User: The target is a putative nickel-responsive regulator from Pseudomonadota. Where does this antibody Fv sit on it?

Target sequence: MSGNGVGDGPNNGNGARTIDSRPVSRISISLPEELLTELDQMVEDRGFQSRSQAINDMLHQFLVEHKRERGDEVMVGIITVYYDNTANGLQKQLADLQYRYIDECISSLHIHLAHNQTMEVVLVQGPARKLQAIADEMVTKRGVIAGKIQLMAAVIPPLHPFSGD

Starting Fv: VH: EVQLVQSGAEVKKPGSSVKVSCKASGGTFSNYVISWVRQAPGQGLEWMGVIILFIGFINYAQKFQGRVTITADESTSTAYMELSSLRSEDTAVYYCARVRYEGGAITDFDYWGQGTLVTVSS VL: NFMLTQPHSVSESPGKTVTISCTRSSGSISLRNVQWYQQRPGSAPTTVIYDDNKRPSGVPDRFSGSIDSSSNSASLTISGLKTEDEADYYCQSRGNVNNPFVFGGGTKLTVL

This is the structural model for those sequences.
């Protein structure tokens, strides 16, 4: 893999980059000319300071998404469940479950609905695979009508340490 | 007695959309759970999505996310399913069905519409 | 996600008993209720068993449902087979938050 790649690392640019001092490695890549033209247009259009910055940003975004697909990345999420208030012991079971997973279950909000129903929204943070498993356990409780999980890329600083760290 | 009556068969071209209606009678529509299920020729049943009217909850099968839209009109007691960007593999009979909600539990699809054949061909 | 696996076909003579299995691939079959549907050609499915072992009104008591936790499966049993029982049979269970309804692949029952 050789090419007429970038020989001028980010340090020879005139940009206002005050950057960290972590070591960098240089690589050379070969691209079709049409693709390189499109890359240069995107660099200008999106205001990147260099090809190297644009490629670094794209690789970072791709690698984050790859880790997310494995389910190991710590994420923030919302688990929403709908349930019948009259189900015997259900509210205690849901509360006990959330305390069992206290490392992931941060807080909950209860919304009173007509017909003795409740919408409960649980703010969660942890490995995506574990958050999915918690949501699945909640929806298997008798009296839970439906549920959803929504995951976000943001991270909330923990109010208490995660178990197993 | 609960009855679900669907719109008639349709022939569509690839890339187009179809909207199937499901008119309910014989109960209180606002309390219904309505699910959509399709069946390709010679194949099994495939769940597409659900609307739970009394809590305003809608969910779609992952396979159809982004292509399917489920709605309801309470004034006409009618549920709708719209499938966009049709492909030949979307040729199927599309069913609406009410889902039983009793004793805090959702169980079976207890009333089905007659089905709507959607054929996608050039 | 999990799958519900049924035999592709089963056959038996009138008057005999047949059992159709429905095996869950992961997670316990006992966590969620199981339904069974009968579908004749050209018709919508109809429920024969819901909530593991309950029959809707009008379904004869020769249809029964059961759960076997040790094999992680549900079963539909039809005793006293009649020619009118010839149909496709599907099991169904509640899934997870992303796929709340899961159907088995279906079993063609032939009554010879």
């Amino acid at each position: 893999m050789s090419g007429n790649g970038v020989g001028d690392g980010p340090n020879n640019g005139n940009g206002a980059r005050t950057i960290d001092s972590r070591p960098v490695s240089r690589i050379s890549i070969s691209l079709p000319e049409e693709l390189l033209t499109e890359l240069d247009q995107m660099v200008e259009d999106r205001g990147f300071q260099s090809r190297s910055q644009a490629i670094n940003d794209m690789l970072h975004q791709f690698l984050v998404e790859h880790k997310r697909e494995r389910g190991d990345e710590v994420m923030v999420g919302i688990i929403t469940v709908y349930y019948d208030n009259t189900a015997n012991g259900l509210q205690k079971q849901l509360a006990d479950l959330q305390y069992r997973y206290i490392d992931e279950c941060i807080s909950s909000l209860h919304i009173h609905l007509a017909h003795n129903q409740t919408m409960e929204v649980v703010l969660v943070q942890g490995p995506a695979r574990k958050l999915q498993a918690i949501a699945d356990e909640m929806v298997t409780k008798r009296g839970v009508i439906a549920g959803k999980i929504q995951l976000m890329a943001a991270v909330i600083p923990p109010l208490h340490p995660f178990s197993g760290d | 007695e609960v009855q679900l009556v669907q719109s008639g068969a349709e022939v569509k071209k690839p890339g187009s959309s179809v909207k199937v209606s499901c008119k309910a009678s014989g109960g209180t529509f606002s309390n219904y759970v309505i699910s959509w299920v399709r069946q390709a020729p010679g194949q099994g049943l495939e769940w597409m999505g659900v609307i739970i009217l009394f809590i305003g909850f809608i969910n779609y099968a992952q396979k159809f996310q982004g292509r399917v839209t489920i709605t309801a009109d309470e004034s006409t007691s009618t549920a709708y399913m719209e499938l966009s960007s049709l492909r030949s593999e979307d040729t199927a009979v599309y069913y609406c069905a009410r889902v039983r909600y009793e004793g805090g539990a959702i169980t079976d699809f207890d009333y089905w519409g007659q089905g709507t054949l959607v054929t996608v061909s050039s | 996600n999990f799958m519900l696996t049924q035999p592709h076909s089963v056959s038996e003579s009138p008057g005999k008993t047949v059992t159709i299995s429905c095996t869950r691939s992961s997670g316990s079959i006992s966590l969620r209720n199981v339904q069974w549907y009968q579908q004749r050609p050209g018709s919508a499915p109809t429920t024969v068993i819901y909530d593991d072992n309950k029959r809707p009104s009008g379904v004869p008591d020769r249809f029964s449902g059961s759960i076997d936790s040790s094999s992680n499966s549900a079963s539909l049993t039809i005793s006293g087979l009649k020619t009118e029982d010839e149909a496709d049979y599907y099991c169904q269970s509640r899934g997870n938050v992303n796929n709340p309804f899961v159907f088995g692949g279906g079993t063609k029952l032939t009554v010879l």

Advisor: The site spans a helix carrying D136 and V139, the loop from K141 to V144, and strands bearing Y82, Q117 and I145 through K148. Heavy CDR-H2 and CDR-H3 cover the strands, while light CDR-L1 and CDR-L3 meet the helix. All structures and binding effects here are computed predictions, not laboratory measurements.

Antibody residues are marked heavy or light, and the others are the target's. Numbering is sequential along each chain. Each variant is built on and compared with the parent sequence, the best design so far.

User: What does heavy I52L/I106F with light N98M do?

Advisor: It brings a large predicted loss. In the parent sequence, heavy I106 in CDR-H3 rests against I145, heavy I52 grazes I145 and A146, and light N98 grazes Q132. Phenylalanine may crowd I145, but the variant cannot be placed reliably, and no single mutation can be blamed.

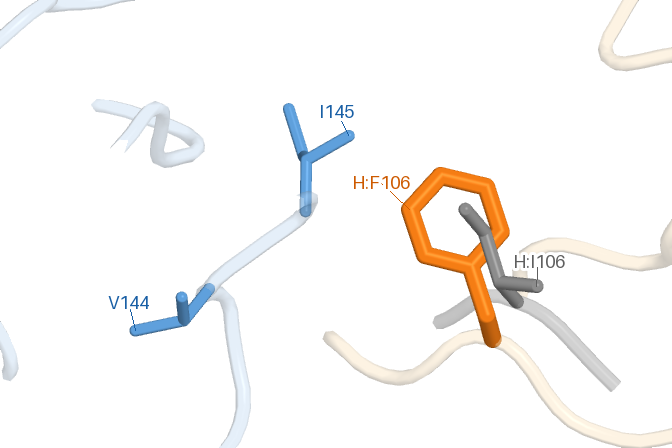
Heavy I106F near V144 and I145, with the old side chain gray, the new one orange and target residues blue. Only one of the repeated predictions is pictured each time, with dashes for its possible hydrogen bonds; the discussion ignores those that don't recur across predictions.

User: And heavy F57I alone?

Advisor: That is computed to be strongly unfavorable. The CDR-H2 phenylalanine lies against Y82, A146, G147 and K148. With isoleucine the binding mode is uncertain, plausibly because a branched side chain cannot cover these strands as a flat ring does.

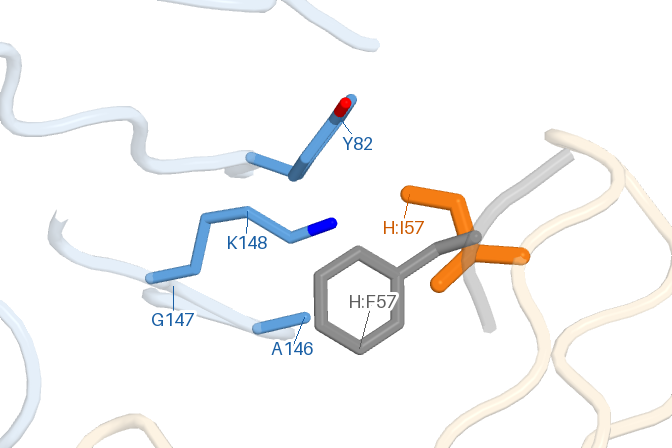
Heavy F57I beside Y82, A146, G147 and K148.

User: How about heavy I55V/G104K with light N96H?

Advisor: The result is a predicted loss. Shortening heavy I55 in CDR-H2 keeps Y82 and L113 but gives up Q117. Heavy G104 in CDR-H3 only brushes D84 and G143, whereas lysine hydrogen-bonds to T86, touches A87 and pairs backbones with G143. Light 96 stays against D136. Added contacts evidently do not ensure a better design.

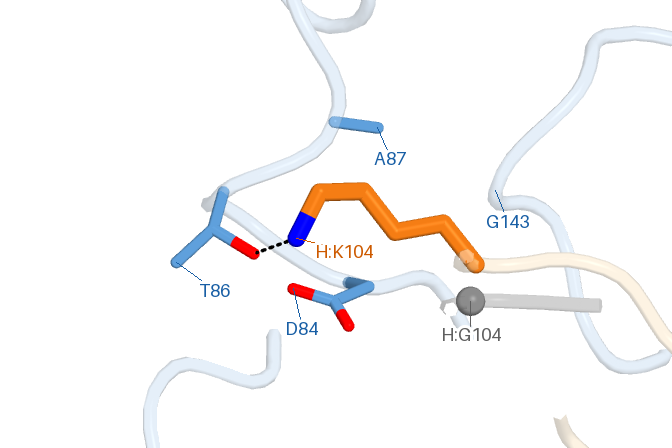
Heavy G104K with D84, T86, A87 and G143.

User: What happens with heavy I55Y?

Advisor: A large loss is predicted. Isoleucine nestles among Y82, L113 and Q117, where tyrosine may be too bulky, though no dependable structure of the variant confirms this.

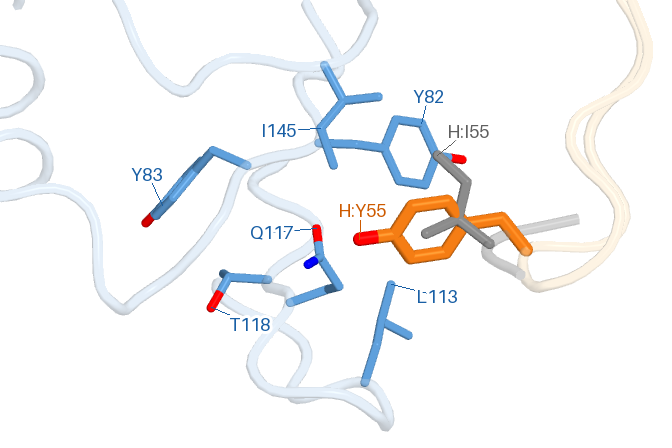
Heavy I55Y laid onto the parent sequence's pose, near Y82, L113 and Q117.

User: And heavy F57L/N59Q with light N98Y?

Advisor: This is computed to be unfavorable. Heavy N59 and light N98 only skim K148 and Q132, respectively, so removing the heavy F57 ring from the strands is the natural suspect. The variant's placement is uncertain, however, and the mutations cannot be separated.

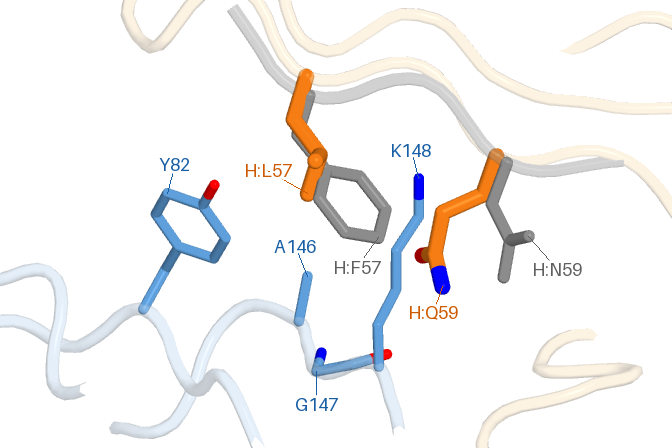
Heavy F57L/N59Q overlaid on the parent sequence's pose, by Y82, A146, G147 and K148.

User: What about heavy G104L?

Advisor: It gives a large predicted loss. Glycine lies at the edge of D84 and G143, and leucine leaves no convincing complex. This spot may lack room for a branched hydrophobic group, or the loop may depend on glycine's flexibility.

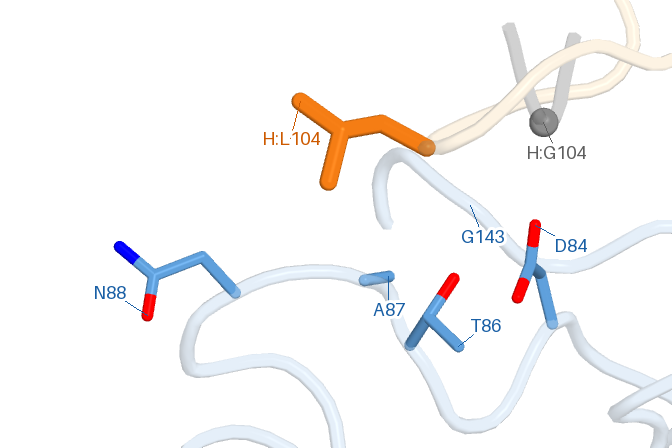
Heavy G104L near D84, T86, A87 and G143.

User: How does heavy Y101G with light R32Q/V97L fare?

Advisor: It is computed to be highly unfavorable. Heavy Y101 in CDR-H3 normally hydrogen-bonds to Q117 and leans on I145, light R32 in CDR-L1 bonds to the V139 backbone, and light V97 in CDR-L3 fits against A135, V139 and G147. Altering all three leaves the pose unresolved and each one's share unknown.

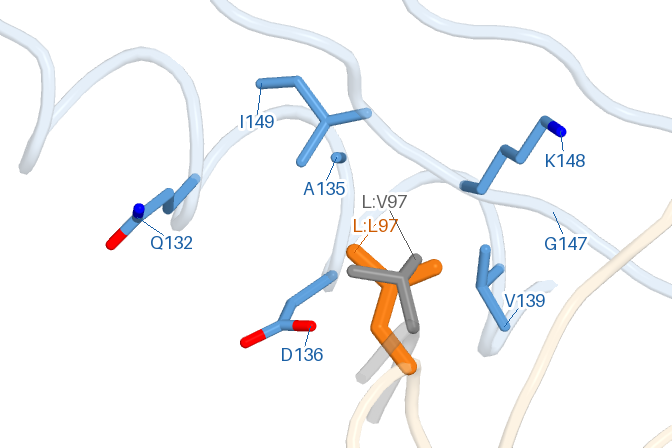
Light V97L among A135, D136, V139 and G147.

User: And heavy I55V/I58E/G104Y?

Advisor: The predicted loss is large. The mutations shorten heavy I55 beside Y82, put a charge at heavy 58, whose backbone bonds to K148, and replace the CDR-H3 glycine with a ring. Without a trustworthy pose, any of them could be responsible.

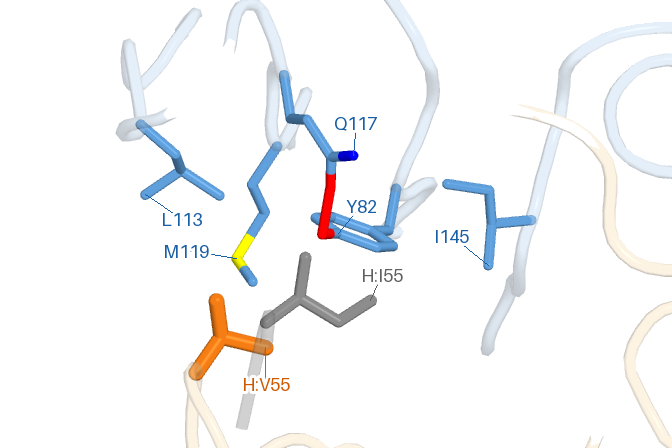
Heavy I55V with Y82, L113 and Q117.

User: What does heavy A105D with light L31E do?

Advisor: It yields a predicted gain and becomes the parent sequence. Heavy A105 in CDR-H3 has no steady contact, while aspartate lightly touches R142, G143 and V144. Light 31 in CDR-L1 still brushes T140 and now also R142. Both new acids lie near that arginine, suggesting charge complementarity.

Elsewhere, heavy Y101 adds a hydrogen bond to D84, the light S30 backbone bonds to R142 and light R32 meets K141, while heavy I55 leaves Q117.

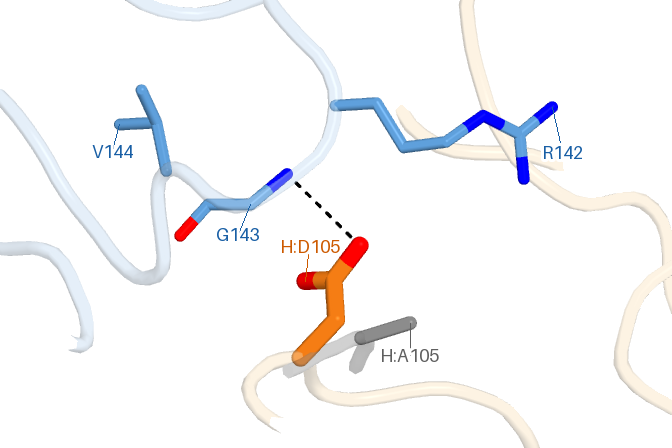
Heavy A105D beside R142, G143 and V144.

User: How about heavy I55D/G104L with light R94Y?

Advisor: That combination is computed to be strongly unfavorable. It puts a charge where heavy I55 meets Y82, removes the CDR-L3 arginine that bonds to the I145 backbone, and repeats heavy G104L. No reliable pose emerges, and the earlier result suggests the leucine alone could suffice.

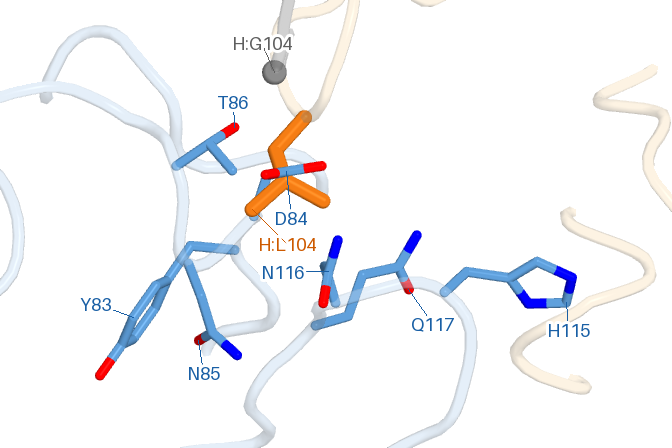
Heavy G104L laid onto the parent sequence's pose, near D84, T86 and Q117.

User: And light S30I/R32Q?

Advisor: Predicted binding is essentially unchanged, so the parent sequence stays. Light R32 bonds to the backbones of V139, K141 and V144, while glutamine bonds to those of T140 and K141. The backbone bond to R142 passes from light 30 to light 32, and heavy F54 and I55 gain packing. These exchanges may roughly cancel.

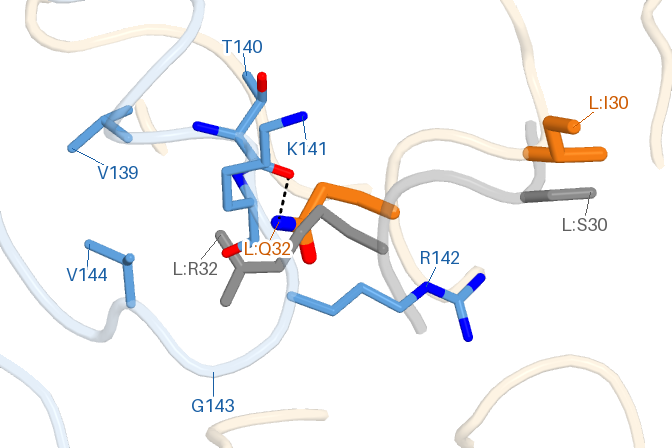
Light S30I/R32Q along V139 through V144.

User: What about heavy Y101G with light S30R/N98L?

Advisor: Here the prediction is a large loss. Glycine cannot supply the tyrosine's hydrogen bonds to D84 and Q117 or its packing against I145, and light S30R brings positive charge near R142. Light N98 has only a glancing contact with Q132. With the complex unresolved, the cause remains uncertain.

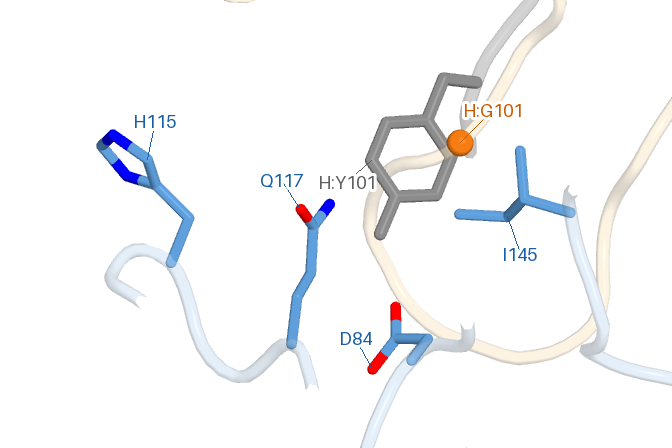
Heavy Y101G with D84, H115, Q117 and I145.

User: What comes of heavy I52L with light N33M?

Advisor: The pair is computed to be about neutral and is not kept. Heavy 52 in CDR-H2 loses its faint contact with I145 and A146, while light 33 in CDR-L1 skims R142 either way. Neither seems to contribute much in this setting.

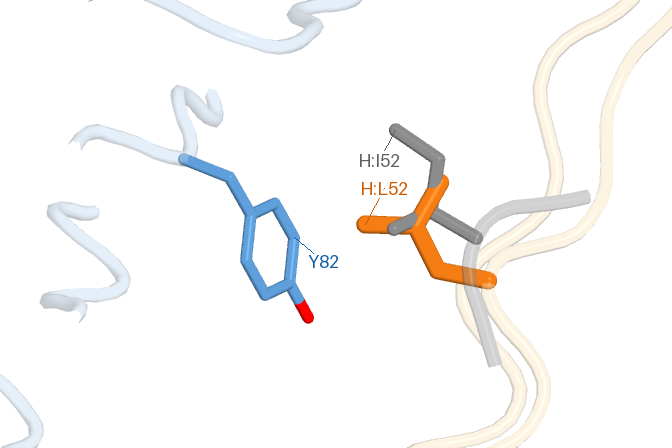
Heavy I52L near Y82, with the old binder laid onto the new pose.

User: And light N96G?

Advisor: This mutation is computed to be favorable and joins the parent sequence. The CDR-L3 asparagine presses against D136, whereas glycine only grazes D136, V139 and T140. Contacts alone do not explain the gain; glycine may relieve crowding or backbone strain beside the helix.

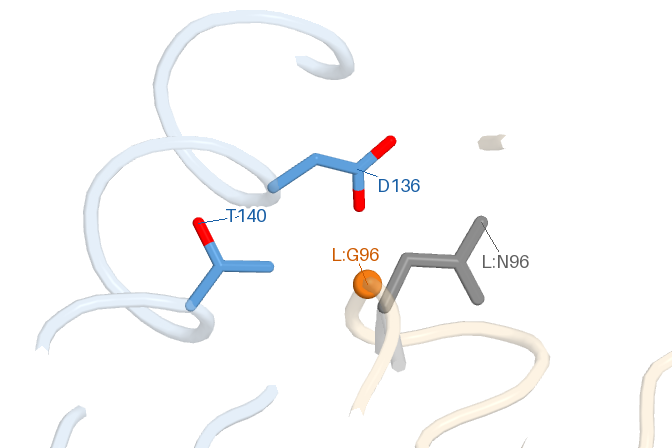
Light N96G beside D136 and T140.

User: How does heavy F54I with light R32E fare?

Advisor: It produces a predicted loss. Glutamate keeps contact with T140 but loses the arginine's hydrogen bonds to the V139, K141 and V144 backbones, and the light S30 bond to R142 disappears. Unlike arginine or glutamine, its side chain cannot donate to backbone carbonyls, which may matter. Heavy 54 in CDR-H2 also shifts from Q117 to H115 and could contribute.

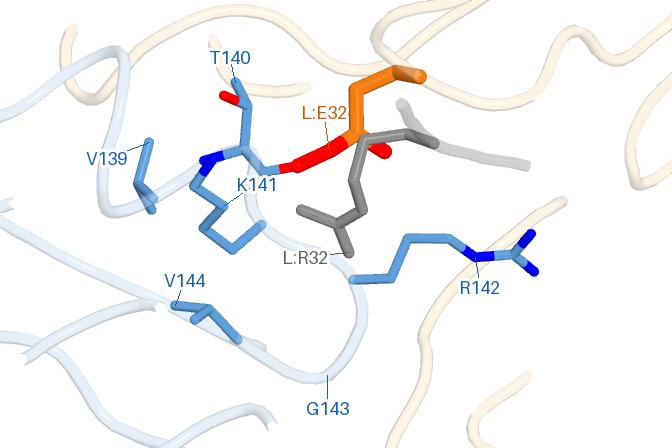
Light R32E along V139 through V144.

User: What about heavy I55L/I106L with light S30D?

Advisor: A gain is predicted, and all three mutations are kept. Heavy L55 holds the Y82 contact, heavy L106 settles against I145 where isoleucine only brushes it, and light D30 retains the backbone bond to R142. Light N33 gains a hydrogen bond to R142 and light R32 one to the T140 backbone, although light R32 loses packing against K141 and light D51 and D52 lose salt bridges to R142. Better hydrophobic fit and another acid near R142 may both help, but neither is isolated.

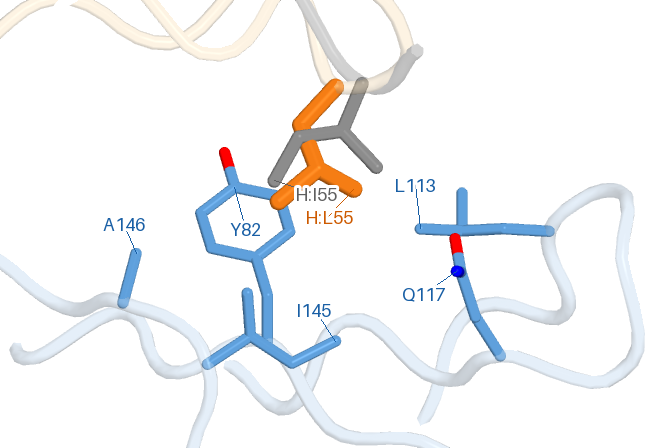
Heavy I55L among Y82, L113, Q117 and I145.

User: Which design is best overall?

Advisor: It carries heavy I55L/A105D/I106L and light S30D/L31E/N96G, with a confidently modelled interface and a large predicted gain over the start.

Final Fv: VH: EVQLVQSGAEVKKPGSSVKVSCKASGGTFSNYVISWVRQAPGQGLEWMGVIILFLGFINYAQKFQGRVTITADESTSTAYMELSSLRSEDTAVYYCARVRYEGGDLTDFDYWGQGTLVTVSS VL: NFMLTQPHSVSESPGKTVTISCTRSSGSIDERNVQWYQQRPGSAPTTVIYDDNKRPSGVPDRFSGSIDSSSNSASLTISGLKTEDEADYYCQSRGGVNNPFVFGGGTKLTVL

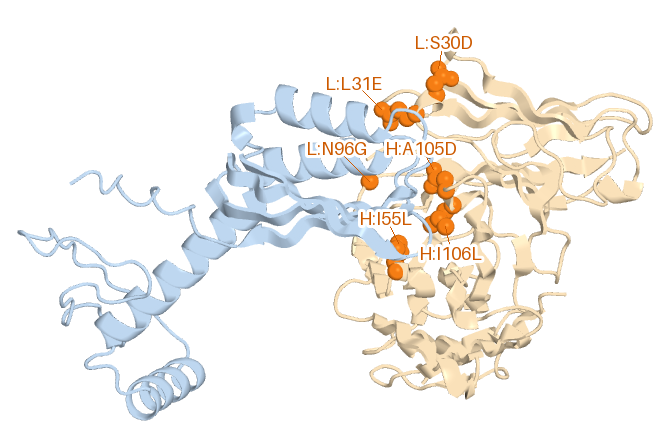
The whole final complex, with the target pale blue, the binder pale orange and side chains that differ from the start as orange spheres.

User: What does this target want from a binder?

Advisor: On the strands, the predictions favor an aromatic ring at heavy 57, aliphatic side chains at heavy 55 and 106 against Y82 and I145, and heavy Y101 bonding to D84 and Q117. The best design also keeps light R94 on the I145 backbone and light V97 on the helix, with glycine favored at light 96.

Around R142, they favor acids at heavy 105 and light 30 and 31, though only tested in combinations. Light 32 appears to need a hydrogen-bond donor, arginine or glutamine, for the target's backbone.

They argue against isoleucine at heavy 57, tyrosine at heavy 55 and leucine at heavy 104. Less directly, they discourage other replacements of that glycine, removal of heavy Y101 and an acid at light 32.